# A nanobody against a DUF2087 domain-containing protein

The starting design is a 116-residue nanobody whose three binding loops rest against the helices and loops of a bacterial DUF2087 domain-containing protein. Nothing here is measured in a laboratory: structures and outcomes alike are computed predictions.

Target: MSKINVDEFEKRLEALCLKKGGRGLPRKRQDQHILFKSIALILEPHRDYSESELNEVLKQWLAKIGQKIEIDHVTLRRHLVDEGYISRDRAGMLYKVNDAKMADLFEPETNAINPAKVIEKALKRKEQKKRQYLNRTKRN

Starting design: QVQLQESGGGLVQAGGSLRLSCAASGNDIIFYPMGWYRQAPGKEREFVAGIFFSSTKYADSVKGRFTISRDNAKNTVYLQMNSLKPEDTAVYYCAAHLGRTPDYYWGQGTQVTVSS

A model of the two together, with the target as the first chain:
Amino acid sequence: MSKINVDEFEKRLEALCLKKGGRGLPRKRQDQHILFKSIALILEPHRDYSESELNEVLKQWLAKIGQKIEIDHVTLRRHLVDEGYISRDRAGMLYKVNDAKMADLFEPETNAINPAKVIEKALKRKEQKKRQYLNRTKRN
Amino acid sequence: QVQLQESGGGLVQAGGSLRLSCAASGNDIIFYPMGWYRQAPGKEREFVAGIFFSSTKYADSVKGRFTISRDNAKNTVYLQMNSLKPEDTAVYYCAAHLGRTPDYYWGQGTQVTVSS
Repeated sequence: MSKINVDEFEKRLEALCLKKGGRGLPRKRQDQHILFKSIALILEPHRDYSESELNEVLKQWLAKIGQKIEIDHVTLRRHLVDEGYISRDRAGMLYKVNDAKMADLFEPETNAINPAKVIEKALKRKEQKKRQYLNRTKRN
Repeated sequence: QVQLQESGGGLVQAGGSLRLSCAASGNDIIFYPMGWYRQAPGKEREFVAGIFFSSTKYADSVKGRFTISRDNAKNTVYLQMNSLKPEDTAVYYCAAHLGRTPDYYWGQGTQVTVSS
């Protein structure tokens, strides 16, 4: 199976985060992995996170990127652990990003993506199109 | 792309305090690891403090004396420097790290001079 490339990742992330969907994670497994990757991309490589630090990252991702995704941060963290995007140490005290999982599913070039910027640009394009549409209908 | 502008440097006596500011423009800094680095004459640039959301990290030489903080509404990172020593004399640089790449955005630096 081919790995997810930059164009595919950005288009899917934009679609998933800017459109209202159903409750919880998207149904398609590939779409779930797009969301998980976008969270992993904002974590620092090789850094240990306490649970409270990781929870804060997840809350901010939900607030800034995943606004349309109806899931709480605890459930999201559990999915990230279960799917292998983050690992928990033996003592259960610290979490860190698991780069090996991302390498299985995604082209290496996707590691340079800034997910917040992808969403910020997409919101600006959406607002510009809305203004252009309103201006055309107003002139008529 | 983010643009960084430092301010707040100057001359201060040992034991004194300074507060550095790093104003960012172009991008929302909340998702970027932000940090302060310093470079004394003839030495390599070294890490001082970093912040990512509420998580902070400090070089051993500044722990307990320096505090990094962030004001997301002003898109600004601060470095509160207390109990300054002559060894803290350096040009201080603000940096934003682009996630999983080695690329950094750097400010132009602000001079801090601590006299004995």

Residues are numbered sequentially along each chain, with no antibody scheme.

In the binder's CDR1, F31 lies among target I42, Q60, W61, K64, I65 and A116, while I30 touches target Q60 and D28 forms a salt bridge with target K64. In CDR2, F52 meets target Y49, F53 covers target E56, V57 and Q60, and S54 and S55 hydrogen-bond to charged side chains. In CDR3, R100 lies against target L41 and P45 and pairs with target D99, and T101 touches target A112.

Each mutant is made from, and compared with, the best design so far, called the parent.

## 1. I30->L and F31->I

Following I30->L and F31->I, the binder is predicted to bind the target more weakly. In the parent, I30 touches target Q60 and the F31 ring bridges target I42, I65 and A116. The mutant cannot be placed reliably, so its contacts are unknown. Isoleucine may cover that surface less well than a broad ring, but the effects of the two mutations cannot be separated. Neither is kept.

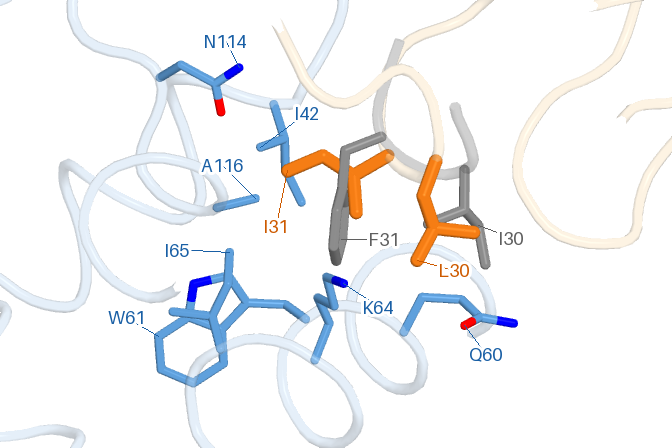
Binder I30->L and F31->I near target I42, Q60, W61 and K64, with old side chains gray, new ones orange and target residues blue. These views use one predicted model apiece and draw its polar contacts as dashes; the text goes by what most predictions agree on, which may be fewer bonds.

## 2. F52->M

When F52->M is modeled, the complex is destabilized. Binder F52 rests against target Y49, whereas the methionine mutant has no dependable binding geometry. A flexible chain is plausibly a poor substitute for a rigid ring beside an aromatic partner. F52 stays.

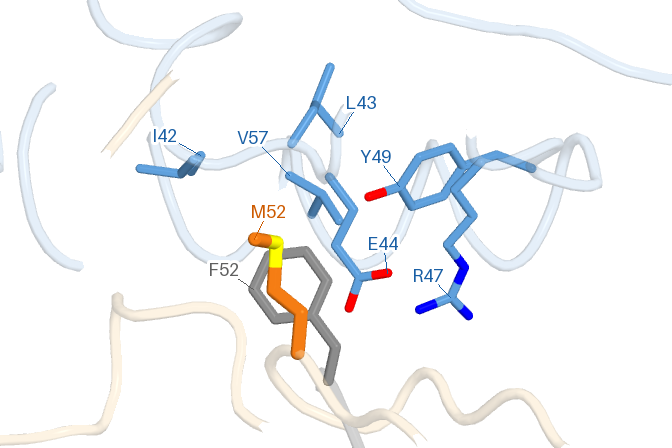
Binder F52->M beside target I42, R47, Y49 and V57.

## 3. T56->W

With T56->W, predicted affinity for the target worsens. Binder T56, in CDR2, makes no lasting contact with the target, and the mutant's placement is uncertain. The contacts therefore do not explain the loss, and the parent is unchanged.

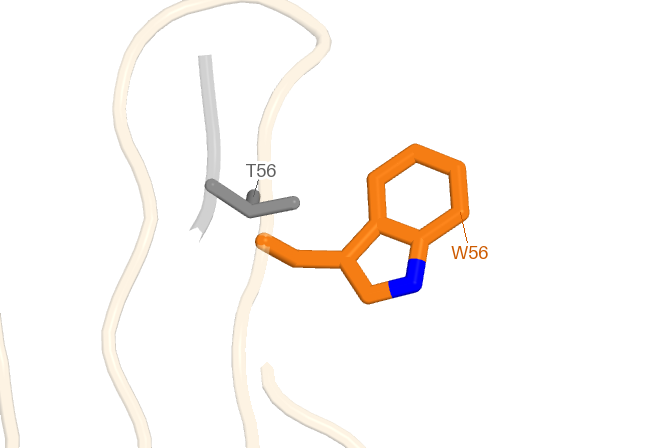
Binder T56->W, with no target residue close enough to be drawn.

## 4. F31->V and S55->N

For F31->V and S55->N, the computed verdict is weaker binding. The parent's F31 fills a largely nonpolar site, and its S55 hydrogen-bonds to target R47 and E53. No convincing complex emerges for the mutant. Valine may underfill the site, or asparagine may be too long for the serine's bonds. The starting design remains the parent.

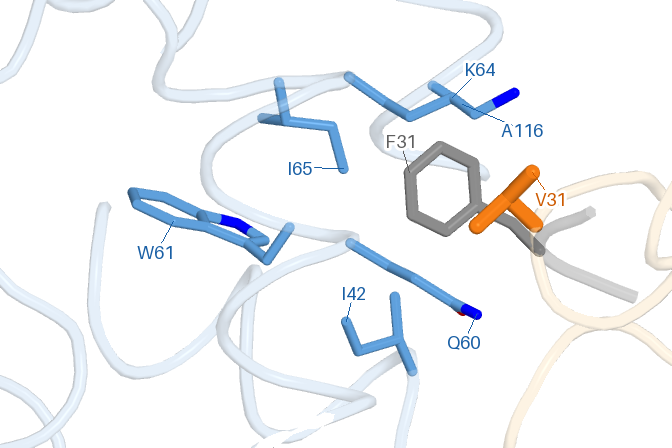
Binder F31->V among target I42, Q60, W61, K64, I65 and A116.

## 5. I30->F and P33->T

Following I30->F and P33->T, the binder is predicted to bind far more strongly. Binder F30 keeps the contact with target Q60 and extends to K64, whose long methylene chain suits a flat ring. Binder P33 only rested against target E44, but T33 offers that carboxylate a hydrogen bond.

Elsewhere, binder L98 takes up contact with target N114 as binder Y32 lets go of it, and binder R100 gains a main-chain hydrogen bond with target L41. Broader packing and better polar pairing may both contribute. The two mutations are carried forward together.

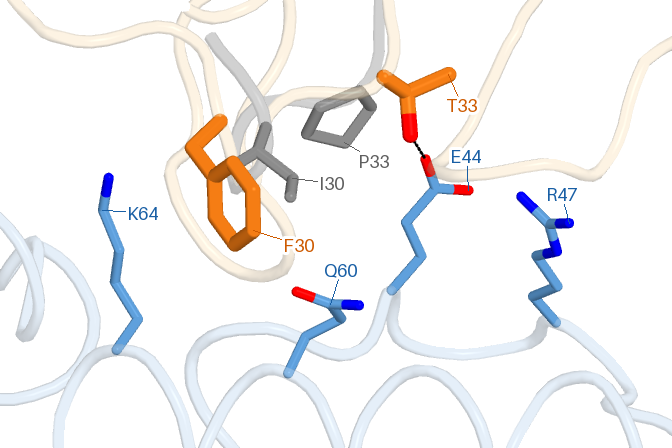
Binder I30->F and P33->T with target E44, R47, Q60 and K64.

## 6. F53->L

When F53->L is modeled, the complex is stabilized. Binder L53 touches the same target residues as the phenylalanine did, E56, V57 and Q60, and binder F31 loses its contact with target W61. These contacts do not account for the gain, although leucine may sit more comfortably against the helix. This mutant becomes the parent.

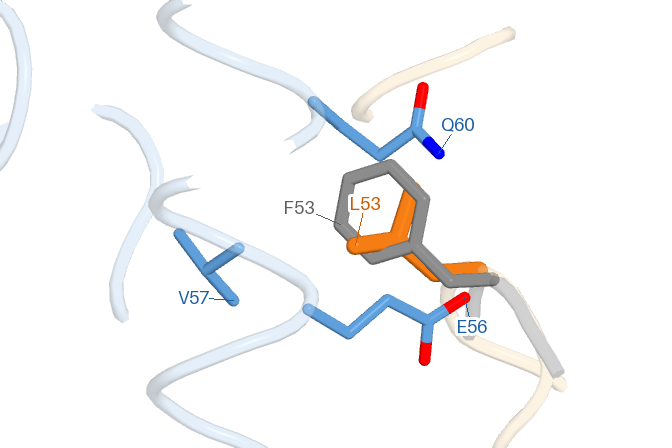
Binder F53->L against target E56, V57 and Q60.

## 7. F31->L and L53->F

With F31->L and L53->F, predicted affinity falls sharply. Binder L31 touches target I42, V57 and Q60 but no longer reaches K64, I65 or A116. The restored F53 misses target Q60, and binder S54 loses its hydrogen bonds to target E56. Undoing the previous gain probably explains part of the loss, and poorer filling at position 31 may add to it. Both mutations are dropped.

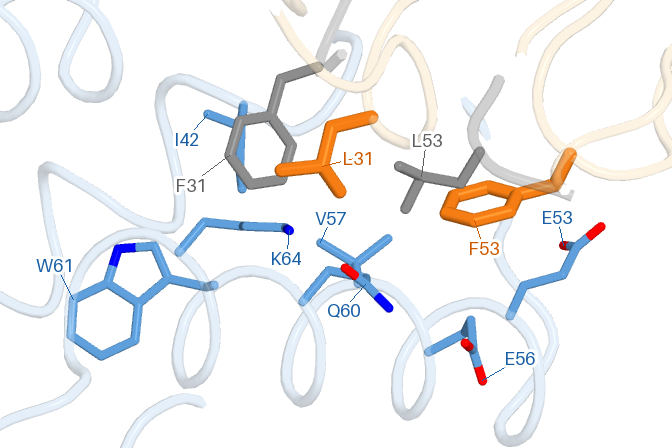
Binder F31->L and L53->F near target I42, E56, V57, Q60 and K64.

## 8. N27->Y and G99->S

For N27->Y and G99->S, the computed verdict is much weaker binding. Binder N27 hydrogen-bonds to target K117, whereas the tyrosine only grazes target E120. Binder G99 skims the target from L41 to P45; the serine presses on target E44, and the bond from binder T33 to that glutamate disappears. A lost polar partner and crowding near the target loop are both plausible causes. The parent stands.

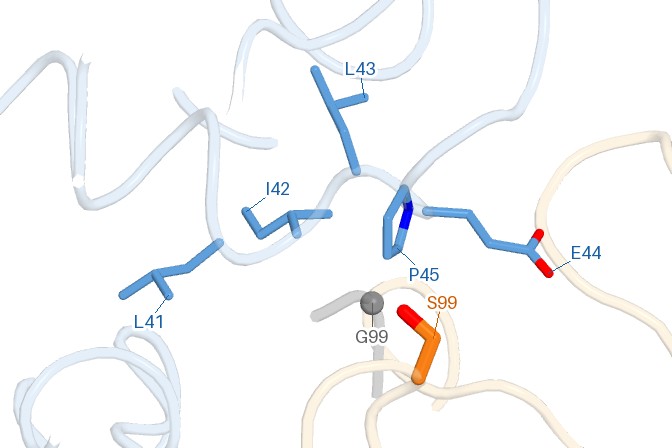
Binder G99->S beside target L41, I42, L43, E44 and P45.

## 9. F31->W

Following F31->W, the binder is expected to bind far more weakly. Tryptophan keeps the contacts with target I42, K64, I65 and A116 but loses Q60. Farther away, binder N27 loses its packing against target K117, and binder R100 its main-chain bond with target L41. Since the mutation stands alone, an aromatic ring is evidently not enough, and the larger indole may shift the binder's seating. F31 is retained.

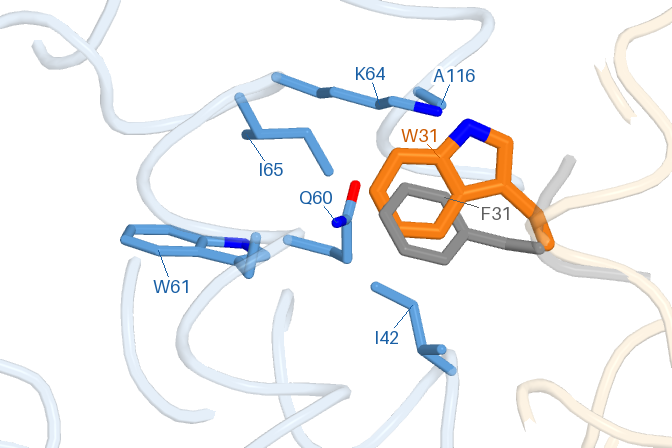
Binder F31->W among target I42, Q60, W61, K64, I65 and A116.

## 10. D28->S and F31->I

When D28->S and F31->I are modeled, the complex is greatly destabilized. The salt bridge from binder D28 to target K64 gives way to a glancing touch, and binder I31 keeps only target I42 of the ring's partners. Binder F30 also loses target K64. CDR1 seems to relax its hold around that lysine, although neither mutation can be blamed alone. Neither is carried forward.

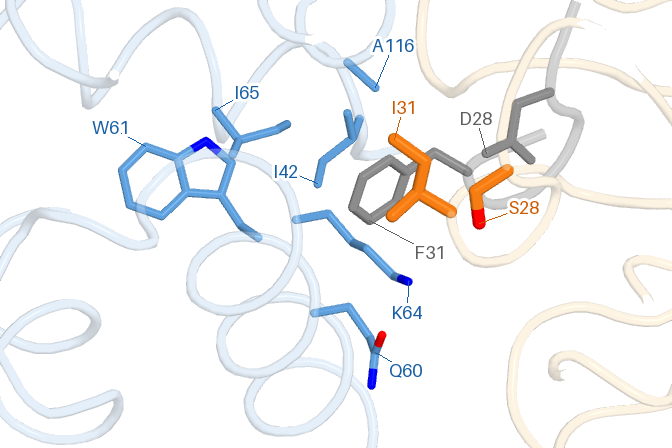
Binder D28->S and F31->I with target I42, Q60, K64, I65 and A116.

## 11. L53->V

With L53->V, predicted affinity worsens markedly. Valine still touches target E56 and Q60 but falls short of V57, and neighboring binder S54 loses its hydrogen bonds to target E56. Taken with the phenylalanine result, this suggests a narrow preference in size and shape: leucine has the reach that valine lacks, without the bulk of a ring. L53 stays.

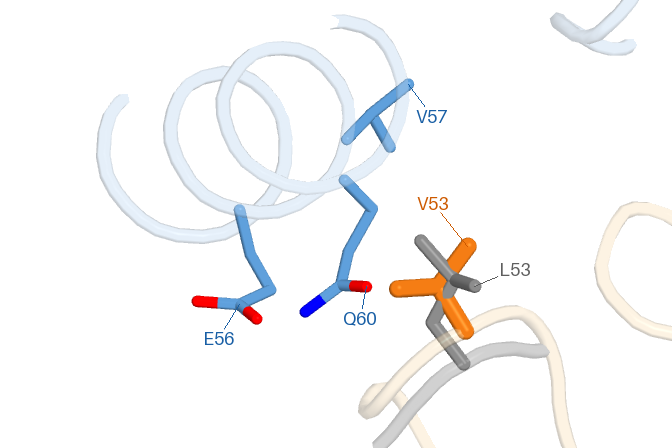
Binder L53->V against target E56, V57 and Q60.

## 12. F31->E

For F31->E, the computed verdict is far weaker binding. The mutant finds no trustworthy position on the target, so no new contacts can be assigned. In the parent's geometry, a carboxylate would replace the ring beside target I42, I65 and A116. The cost of shedding its water there probably outweighs any attraction to target K64. The parent is kept.

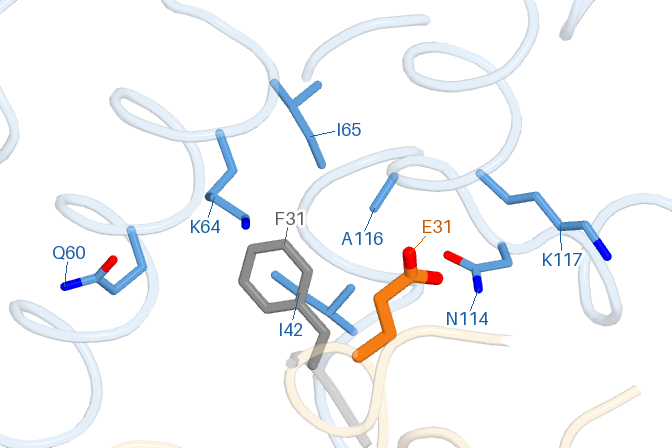
Binder F31->E, laid onto the parent's pose, near target I42, Q60, K64, I65 and A116.

## 13. T101->N

Following T101->N, the binder is predicted to bind more strongly. Binder T101 simply rested on target A112. Asparagine preserves that contact, hydrogen-bonds to the backbone of A112, and pairs its own main chain with that of target N111. A small amide appears well suited to this exposed stretch of backbone. The mutant becomes the parent.

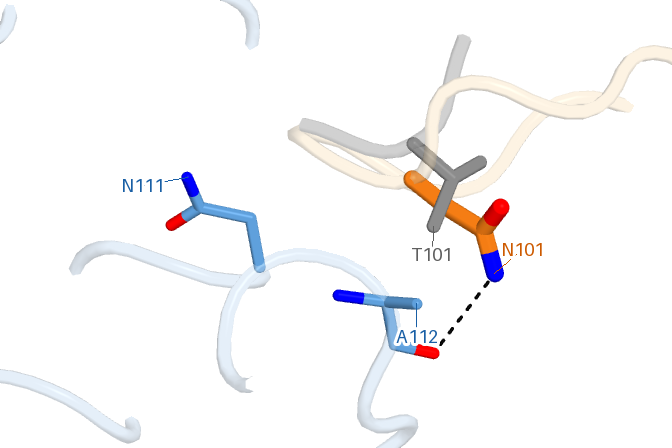
Binder T101->N beside target N111 and A112.

## 14. S54->G and N101->L

When S54->G and N101->L are modeled, the complex is strongly destabilized. Binder G54 gives up the serine's hydrogen bonds to target E56. Binder L101 still touches target A112 but bonds to neither it nor N111. Losing polar attachments in CDR2 and CDR3 at once is a likely cause, with the share of each unknown. Both mutations are discarded.

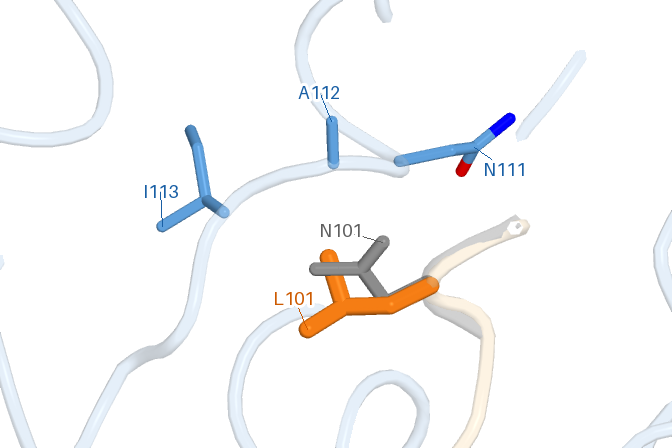
Binder N101->L beside target N111, A112 and I113.

## 15. T33->W and P102->L

With T33->W and P102->L, predicted affinity declines. Binder W33 only brushes target E44 and R47, forfeiting the threonine's hydrogen bond to E44. Binder L102 leaves target A112 for a faint contact with P45, and binder N101 loses its main-chain bond with target N111. Proline may help hold CDR3 in shape, although this pair cannot establish that. The parent is unchanged.

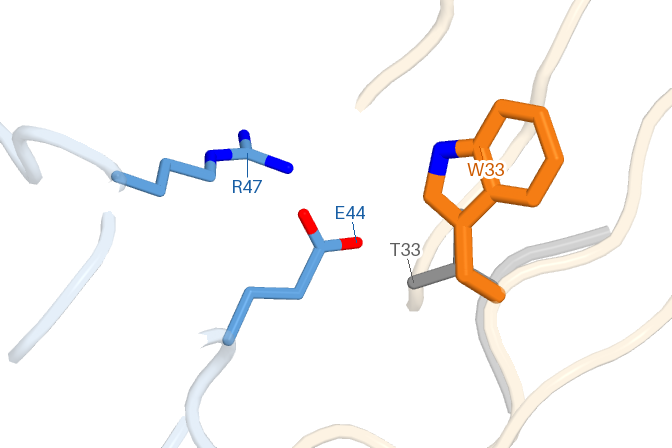
Binder T33->W near target E44 and R47.

## 16. S54->N

For S54->N, the computed verdict is weaker binding. Binder S54 bonds to target E56 through both backbone and hydroxyl, whereas asparagine scarcely meets it. Binder F52 also loses target I42. Since the glycine mutant lacks the same bonds, the site seems to call for a short hydroxyl side chain in particular. S54 is retained.

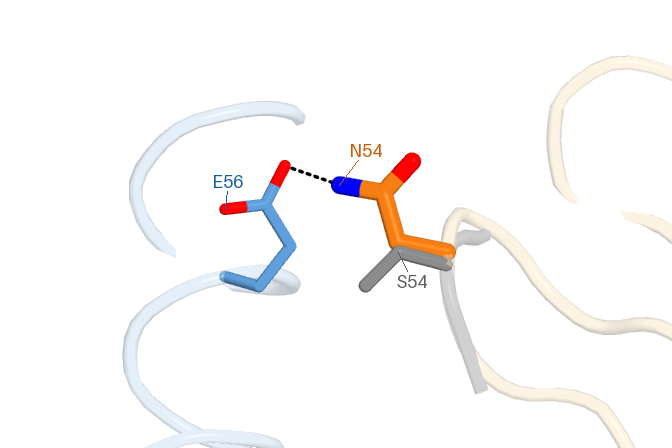
Binder S54->N beside target E56.

## 17. R100->Q and Y104->V

Following R100->Q and Y104->V, the binder is predicted to bind more strongly. Binder R100 has a salt bridge with target D99 but also lies near the positive charge of target K37. Neutral glutamine gives up both, along with contacts to target A40 and M102. It keeps the main-chain bond with target L41, adds a bond to the backbone of L43, and touches N111 without the arginine's hydrogen bond.

Elsewhere, binder N27 gains a bond to target N114, while binder N101 loses its bond to target A112. Binder position 104 has no lasting target contact before or after. Relief of charge repulsion is a reasonable explanation, but an indirect effect of V104 cannot be excluded. Both mutations are kept.

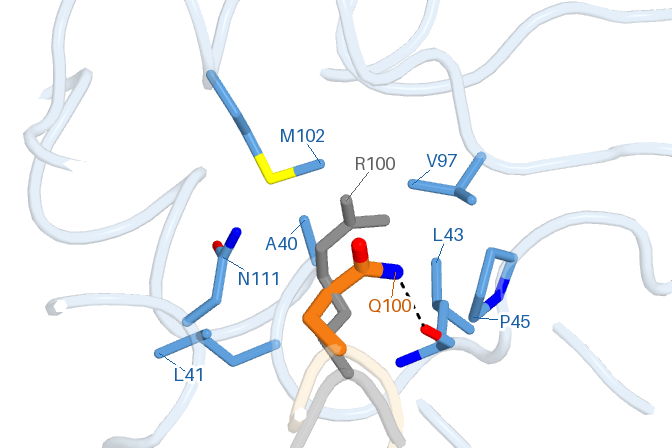
Binder R100->Q among target A40, L41, L43, P45, M102 and N111.

## What this target wants from a binder

The best design overall carries I30->F, P33->T, F53->L, R100->Q, T101->N and Y104->V. It is predicted to bind far better than the starting design, and its interface is modeled with confidence.

Final design: QVQLQESGGGLVQAGGSLRLSCAASGNDIFFYTMGWYRQAPGKEREFVAGIFLSSTKYADSVKGRFTISRDNAKNTVYLQMNSLKPEDTAVYYCAAHLGQNPDVYWGQGTQVTVSS

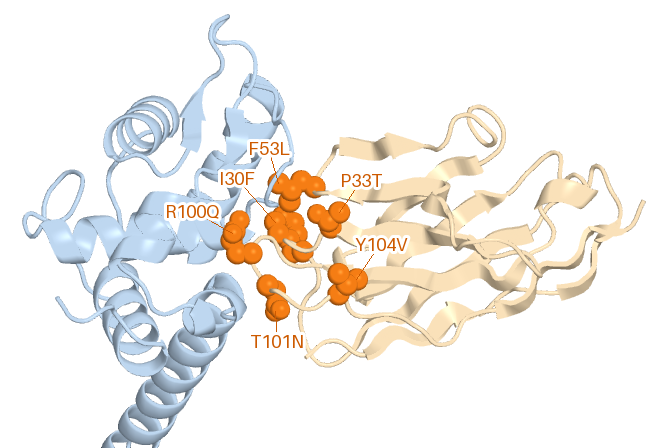
The whole final complex, with the target pale blue, the binder pale orange and side chains that differ from the start as orange spheres.

The predictions favor a closely fitted nonpolar center. Binder F31 occupies the site formed by target I42, Q60, K64, I65 and A116, with binder F30 alongside. Binder F52 supplies a ring next to target Y49, and leucine at binder position 53 suits target V57 and its neighbors better than phenylalanine or valine does.

Around that center, the favored design uses neutral hydrogen-bonding groups. Binder T33 and H97 engage target E44, binder S54 and S55 engage target E56 and E53 respectively, and binder N27 reaches target N114 and K117. In CDR3, Q100 and N101 bond to the target's backbone. Among these polar choices, only S54 and N101 are supported by single mutations.

Above all, the predictions argue against replacing binder F31: tryptophan and glutamate each fare far worse alone, and every paired mutant with an aliphatic residue there also loses ground. They likewise disfavor methionine at binder position 52 and tryptophan at 56. Throughout the interface, they favor keeping the short hydrogen bonds to the target's glutamates and backbone over trading them for bulk.